The target is an archaeal Roadblock/LAMTOR2 domain-containing protein. The site on it combines a largely hydrophobic helical face with the neighbouring strands and the short loop that joins them, and the binder is a 117-residue nanobody. Every structure and every binding outcome here is computed rather than measured.

Target sequence: MEATCMPRKKKTVQNLAAVTEPLTVETSTNDLRARLDEIKAYDSVIGYILRNSTSAAIDLKDPTKIIDYAILSSSALDASQKMSELFNLGDVKDIIVEGKDVKVLSLTVDENKISVFMEKNADCGKILKKLRVA

Starting nanobody: QVQLVESGGGLVQAGDSLRLSCAASGRTGLILQMGWFRQAPGKERERVASITTFGGGIDYADSVKGRFTISRDNAKRTLYLQMNTLKPEDTAVYYCAARDFDLNDYWGQGTQVTVSS

Structure prediction before any mutation:
Amino acid sequence: MEATCMPRKKKTVQNLAAVTEPLTVETSTNDLRARLDEIKAYDSVIGYILRNSTSAAIDLKDPTKIIDYAILSSSALDASQKMSELFNLGDVKDIIVEGKDVKVLSLTVDENKISVFMEKNADCGKILKKLRVA
Amino acid sequence: QVQLVESGGGLVQAGDSLRLSCAASGRTGLILQMGWFRQAPGKERERVASITTFGGGIDYADSVKGRFTISRDNAKRTLYLQMNTLKPEDTAVYYCAARDFDLNDYWGQGTQVTVSS
């Protein structure tokens, strides 16, 4: 049922995009937010944090947890950056932290830092695919 | 970065009210949480009230609950502390603080509040 091949974008340009257009050339914060709002509708997704150098958007099913999840998001992204520097890993694609009840998937797309919070059994691959497709 | 400037402190009598203001400038769109802290002479700095952005809630220290009200004007990037029914034990330097999404903390220089009996 997932649109496995889609283009995604519902404004997906199929004729031109199917030829040579990169599906993820540059993603604006609004485009990423729209995709994250679709992802939040998945059964096992708790919410997300999206931020860049000037602004942030947060949408969590339980807003009383915003501080806890912001700390988790920032800590995961910071750990990823530090491991990349210490071990010369280059650009880290994503980091997944799985706790007892909650899993966070964090990544950077262009200059946007994204964290998606989900139940442990959620499919991170499905979420990553949605975020990487324009 | 974020810069914070407090105002509104002064000398008042017990039972009076004061309103503190904190103007924020710089990268204020990335502020996750703001709050007021106070430090009396010889004591550790303590949290008075905090407000989390995006509907994350407000929290008060027990000693000021019901008397103080924190609020934020997002358009003006200003944090307020309305202090009612002031007591001599509220005498302190009051600091505005902010935390951004990278967990950096920013502090104002503080404003003196003195409550005489």

Numbering runs sequentially along each chain and follows no antibody scheme. In the starting model, the nanobody's CDR1 lays L30 along target loop residues S53, T54 and S55, while L32 meets target I67 and A70, and Q33 also leans on I67. From CDR2, T52 sits against target I66 and I67, and F54 covers the target strand at A56, A57 and I58. In CDR3, F101 touches target R51, A56, I58 and A70 and makes a backbone hydrogen bond to S74. Beside it, D102 forms a salt bridge with target R51, and L103 rests on target I71 and S74.

The first design is L30M/F54A, and the predicted verdict is detrimental. The model cannot place this nanobody with confidence, so there are no new contacts to read. Alanine removes the ring that covered target A56 to I58, and methionine puts a more flexible chain against the target loop. Either could be costly, and the starting design stays.

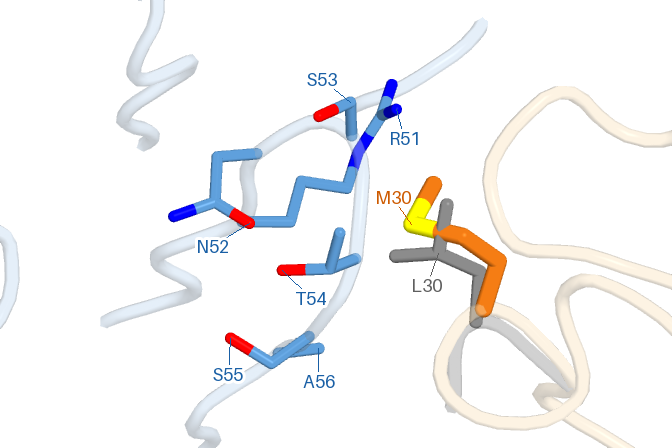
L30M beside target residues R51 to A56, with the old side chain in gray, the new one in orange and the target's residues in blue. Throughout, dashed lines are the polar contacts of just the one model drawn; the text counts only contacts that most of the models share.

With R27W in CDR1, predicted affinity is neither gained nor lost. The arginine only grazes target S53, and the tryptophan finds no lasting partner. The pose moves, with binder L30 trading target S53 for A56 and binder F101 losing A56. Position 27 seems too peripheral for a large aromatic to help, and arginine is retained.

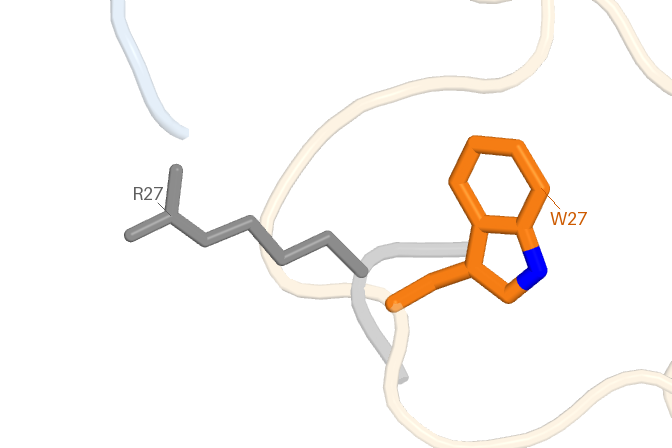
R27W on the nanobody, with no target residue near enough to be drawn.

The F54Y/G55D mutant is expected to bind less tightly than the best design so far. No reliable pose emerges. Tyrosine adds a hydroxyl to a ring lying on nonpolar strand residues, and aspartate puts a charge where glycine skims target P63 and I66. Burying either polar group could be unfavorable, but the pair does not tell us which matters.

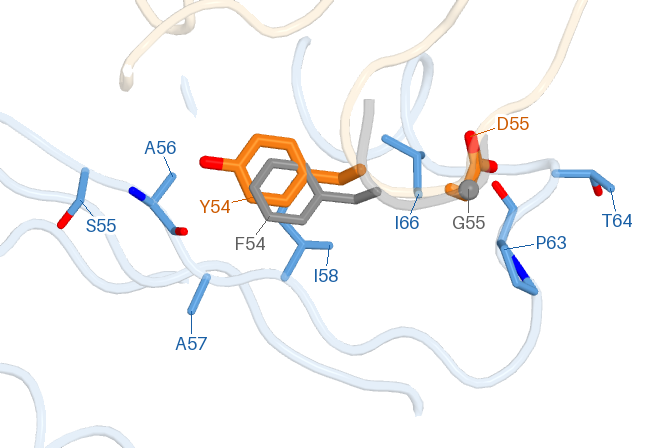
F54Y/G55D with target S55 to I58, P63, T64 and I66.

For F54P/G56L, the computed verdict is strongly detrimental. Again the complex is too uncertain to inspect. Proline takes away the aromatic surface facing the target strand and restricts the CDR2 backbone, while leucine adds bulk where glycine just brushes target P63, T64 and I66. Lost packing and a distorted turn are both plausible, and neither edit is kept.

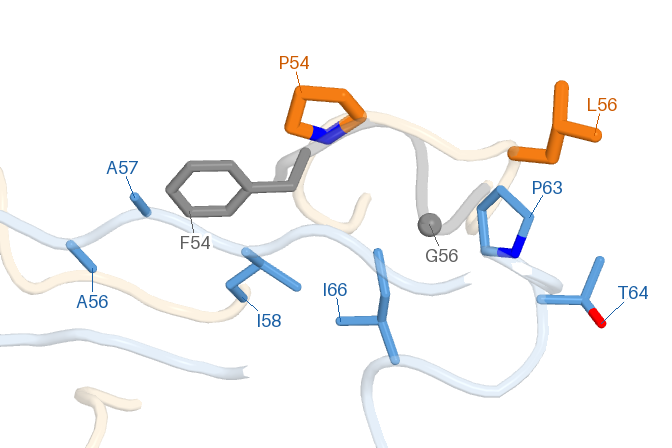
F54P/G56L with target A56 to I58, P63, T64 and I66.

As a result of F101L, the nanobody gains predicted affinity. The contacts do not explain why: phenylalanine reaches target R51, A56, I58 and A70 and has a backbone hydrogen bond to S74, whereas leucine keeps only the packing against R51. Perhaps the smaller aliphatic side chain is easier to accommodate between strand and helix. F101L is carried forward.

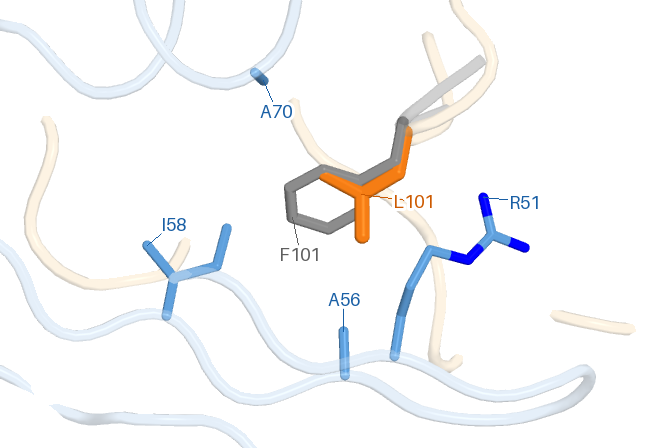
F101L among target R51, A56, I58 and A70.

The F54M mutant is predicted to hold the target more weakly than the best design so far. In this background binder F54 lies on target A56 and I58, and methionine retains only I58. The nanobody shifts and its L32 picks up target I66, apparently without making up the difference. A flat ring probably covers this strand better than a flexible chain, so F54 stays.

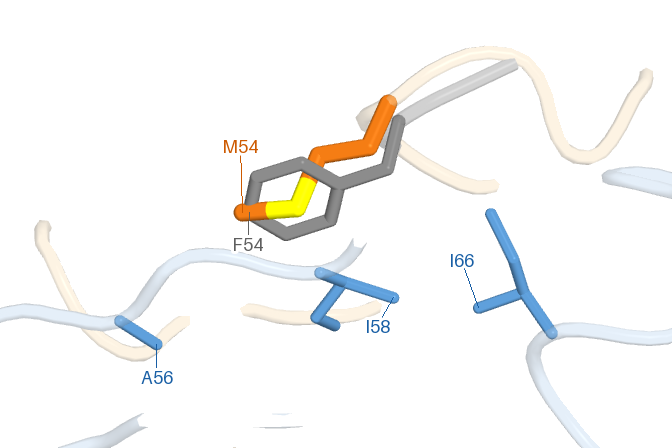
F54M with target A56, I58 and I66.

Next is T53N in CDR2, which the prediction finds inconsequential. Threonine and asparagine alike make only glancing contact with target I66. The pose changes, bringing binder Q33 and F37 against target M6 and binder S50 against target P7, but these contacts near the target's N terminus bring no evident benefit. The edit is not adopted here.

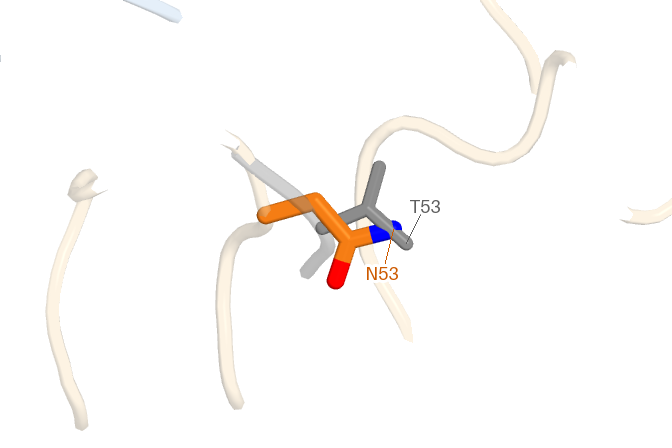
T53N on the nanobody, with no target residue close enough to appear.

Q33E leaves predicted affinity where it was. Although the pose adjusts, glutamate leans on target I67 just as glutamine does. The two side chains are nearly the same shape, which suggests that this contact uses their carbon atoms and cares little about the charge at the tip. The best design so far still carries F101L alone.

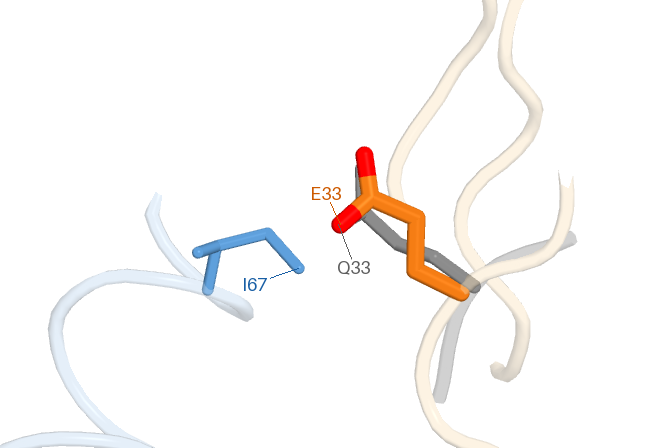
Q33E next to target I67.

The F54P/L101F mutant is expected to bind far more weakly than the best design so far. It has no trustworthy pose. One edit undoes the favorable leucine beside target R51, and the other strips the ring from target A56 and I58. Because the starting design docks with F101, proline is the likelier cause of the uncertain docking, though both edits may contribute to the loss.

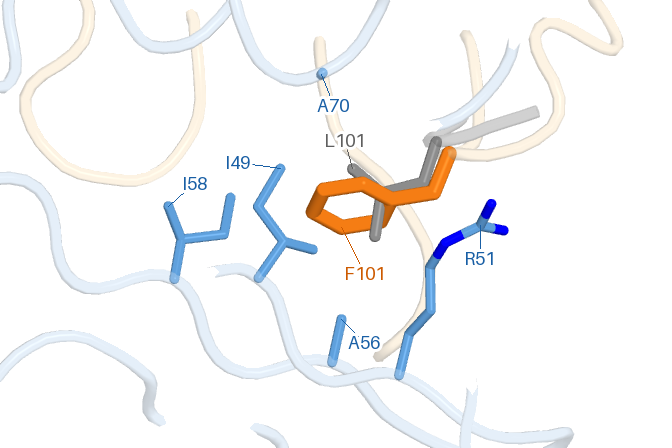
L101F with target I49, R51, A56, I58 and A70.

For Q33V/G57P, the computed verdict is beneficial. Valine keeps the contact with target I67, and in the shifted pose proline rests on target T64, where glycine had no consistent partner. Proline may also stiffen CDR2 in a useful shape. This design alone cannot divide the credit, and both edits are carried forward.

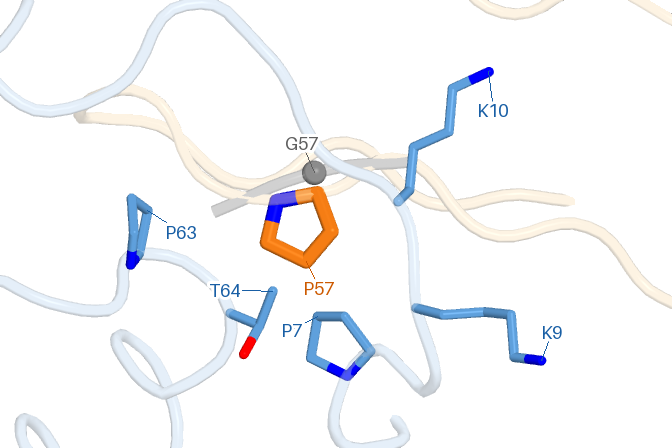
G57P with target P63 and T64, along with P7, K9 and K10.

With V33E, modelled affinity neither rises nor falls. The pose moves, but glutamate still meets target I67. Glutamate has now matched both glutamine and valine here, so position 33 looks tolerant, and the preceding gain more probably comes from binder P57. Valine remains in place.

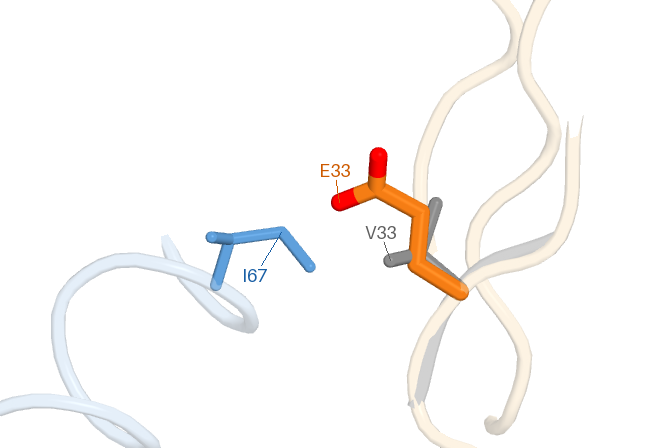
V33E beside target I67.

The V33N/G56N mutant is predicted to bind much less tightly than the best design so far. The model settles on no dependable arrangement. One asparagine puts a short polar group by target I67, and the other replaces the glycine that skims target P63 and I66. The tolerance seen at binder position 33 makes G56N the stronger suspect, although neither edit is tested alone.

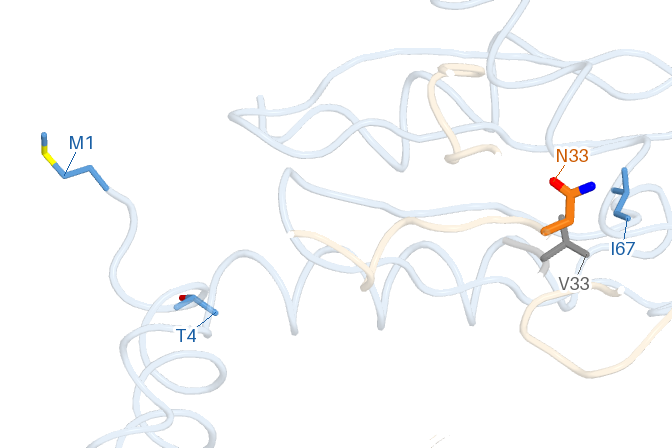
V33N with target M1, T4 and I67.

On its own, G56L is computed to be strongly detrimental. Leucine makes no stable contact, and its neighbours are displaced: binder T52 loses target I66, binder F54 loses target A56 while gaining I66, and binder P57 leaves target T64. Glycine probably permits a turn or a close approach that a larger residue cannot, which would also fit both paired edits at this position. G56 stays.

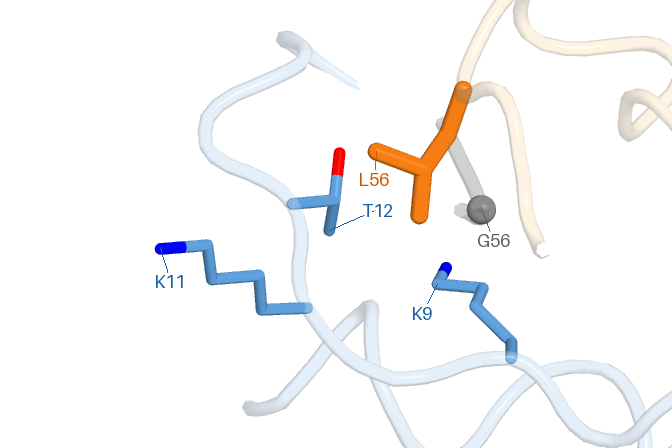
G56L with target K9, K11 and T12.

As a result of F54I/L101K, a great deal of predicted affinity is lost. With no credible pose, we have only chemistry to go on. The branched isoleucine may not reproduce the ring's coverage of target A56 and I58, and lysine brings a positive charge to a position that lies against target R51. Their effects cannot be separated, and both edits are dropped.

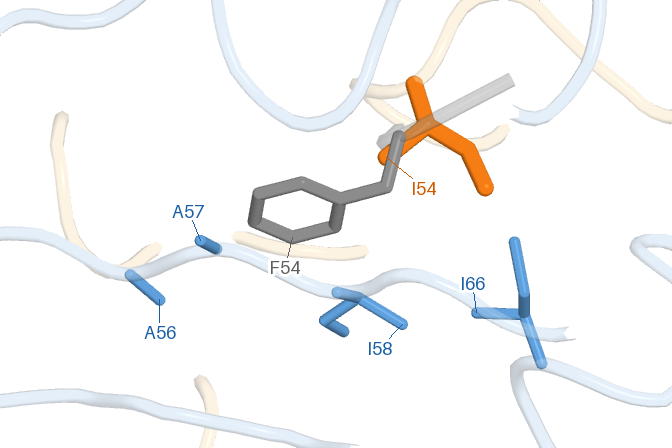
F54I with target A56, A57, I58 and I66.

The L32F mutant is expected to bind more tightly than the best design so far. Phenylalanine has the same partners as leucine, target I67 and A70, and its broader face presumably fills this hydrophobic patch of helix more fully. As the nanobody resettles, its L30 gains target R51 and its L101 gains target A70. L32F joins Q33V, G57P and F101L.

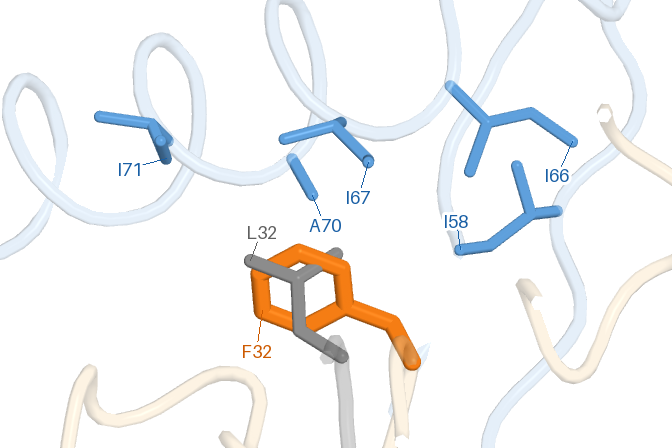
L32F among target I58, I66, I67, A70 and I71.

T53N returns in this new background, and the predicted effect is again negligible. Threonine has no persistent contact here, and asparagine only brushes target I66, while binder T52 slips off that same residue as the pose changes. Position 53 appears to contribute little directly, and the best design so far is unchanged.

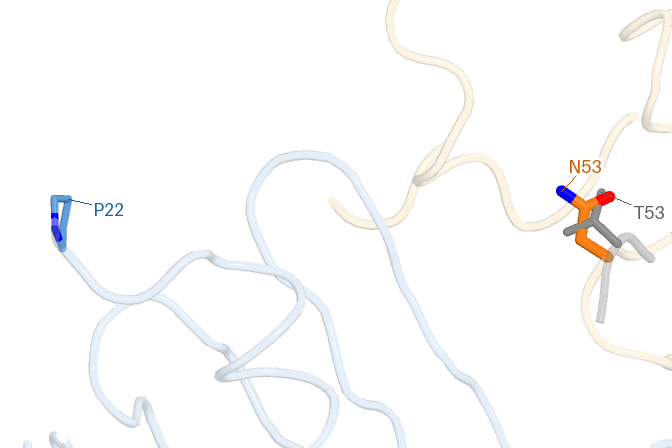
T53N with target P22.

With T52V/T53N, predicted affinity increases. Valine meets target I66 and I67 as threonine does, but offers a methyl in place of a hydroxyl, which should suit two isoleucines. Binder N53 still only grazes target I66, and in the adjusted pose binder F54 regains target A57. Since T53N alone makes no difference, valine is the likely source of the gain, though it could depend on its new neighbour. Both edits are kept.

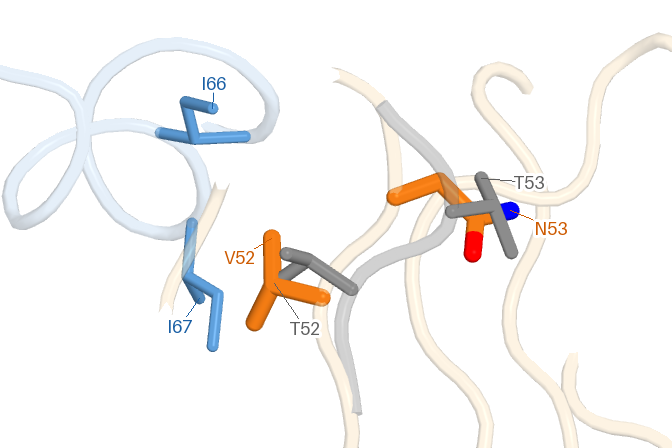
T52V/T53N beside target I66 and I67.

The F32L/P57L mutant is predicted to bind far less tightly than the best design so far. The edited positions keep their partners, target I67 and A70 for L32 and target T64 for L57, but the pose changes. Binder F54 leaves target A57 and picks up V19 and I66, and binder L101 loses target A70. Giving up the ring reverses an earlier gain, and giving up proline may loosen CDR2; their shares are unknown, and neither edit is retained.

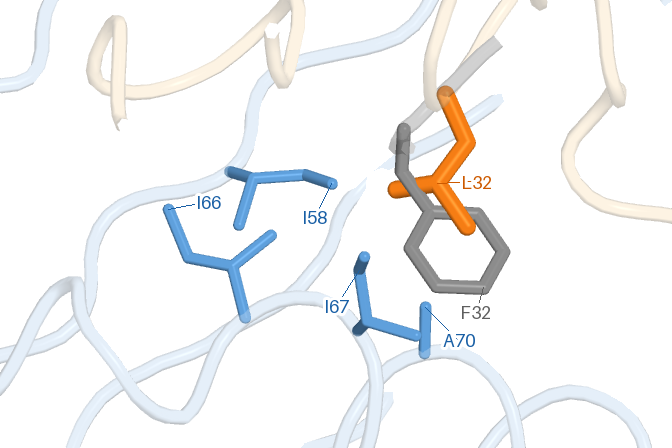
F32L with target I58, I66, I67 and A70.

The best design overall is therefore L32F/Q33V/T52V/T53N/G57P/F101L. It is predicted to bind far better than the starting nanobody, and its interface is modelled with confidence.

Final nanobody: QVQLVESGGGLVQAGDSLRLSCAASGRTGLIFVMGWFRQAPGKERERVASIVNFGGPIDYADSVKGRFTISRDNAKRTLYLQMNTLKPEDTAVYYCAARDLDLNDYWGQGTQVTVSS

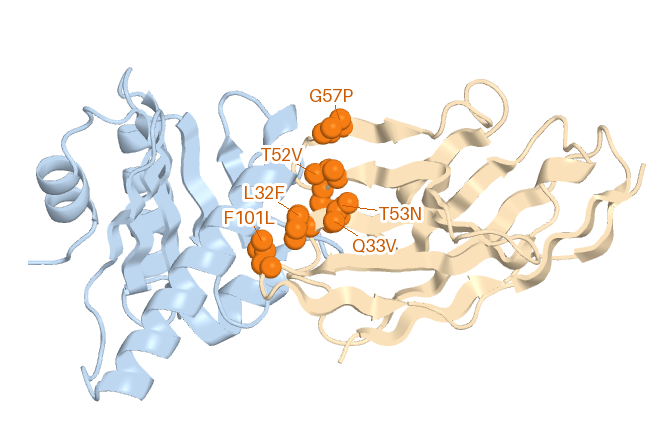
The whole final complex, with the target in pale blue, the nanobody in pale orange and the side chains that differ from the start as orange spheres.

What the predictions favor against this target is well-fitted hydrophobic coverage of the helix and adjacent strand. That means phenylalanine at binder position 32 over target I67 and A70, valine at 52 against target I66 and I67, and phenylalanine at 54 across target A56 to I58. Larger is not always better, since leucine is preferred to phenylalanine at binder position 101, between target R51 and A70. The CDR2 turn does best with glycine at 56, followed by a proline that rests on target T64.

Around this core, binder L30 covers target R51 and S53 to S55, binder L103 lies on target I71 and S74, and binder D102 pairs with target R51, although none of these is tested in isolation. The final model also has backbone hydrogen bonds from binder L101 to target R51 and S74, and a hydrogen bond from binder R27 to the backbone of target S53. Binder positions 27, 33 and 53 accept the single edits tried. The changes to avoid are replacements of binder F54 or G56, since every design that makes one is predicted to bind more weakly. Charges at binder positions 55 and 101, and leucine at 57, also deserve caution, though that evidence comes only from paired edits.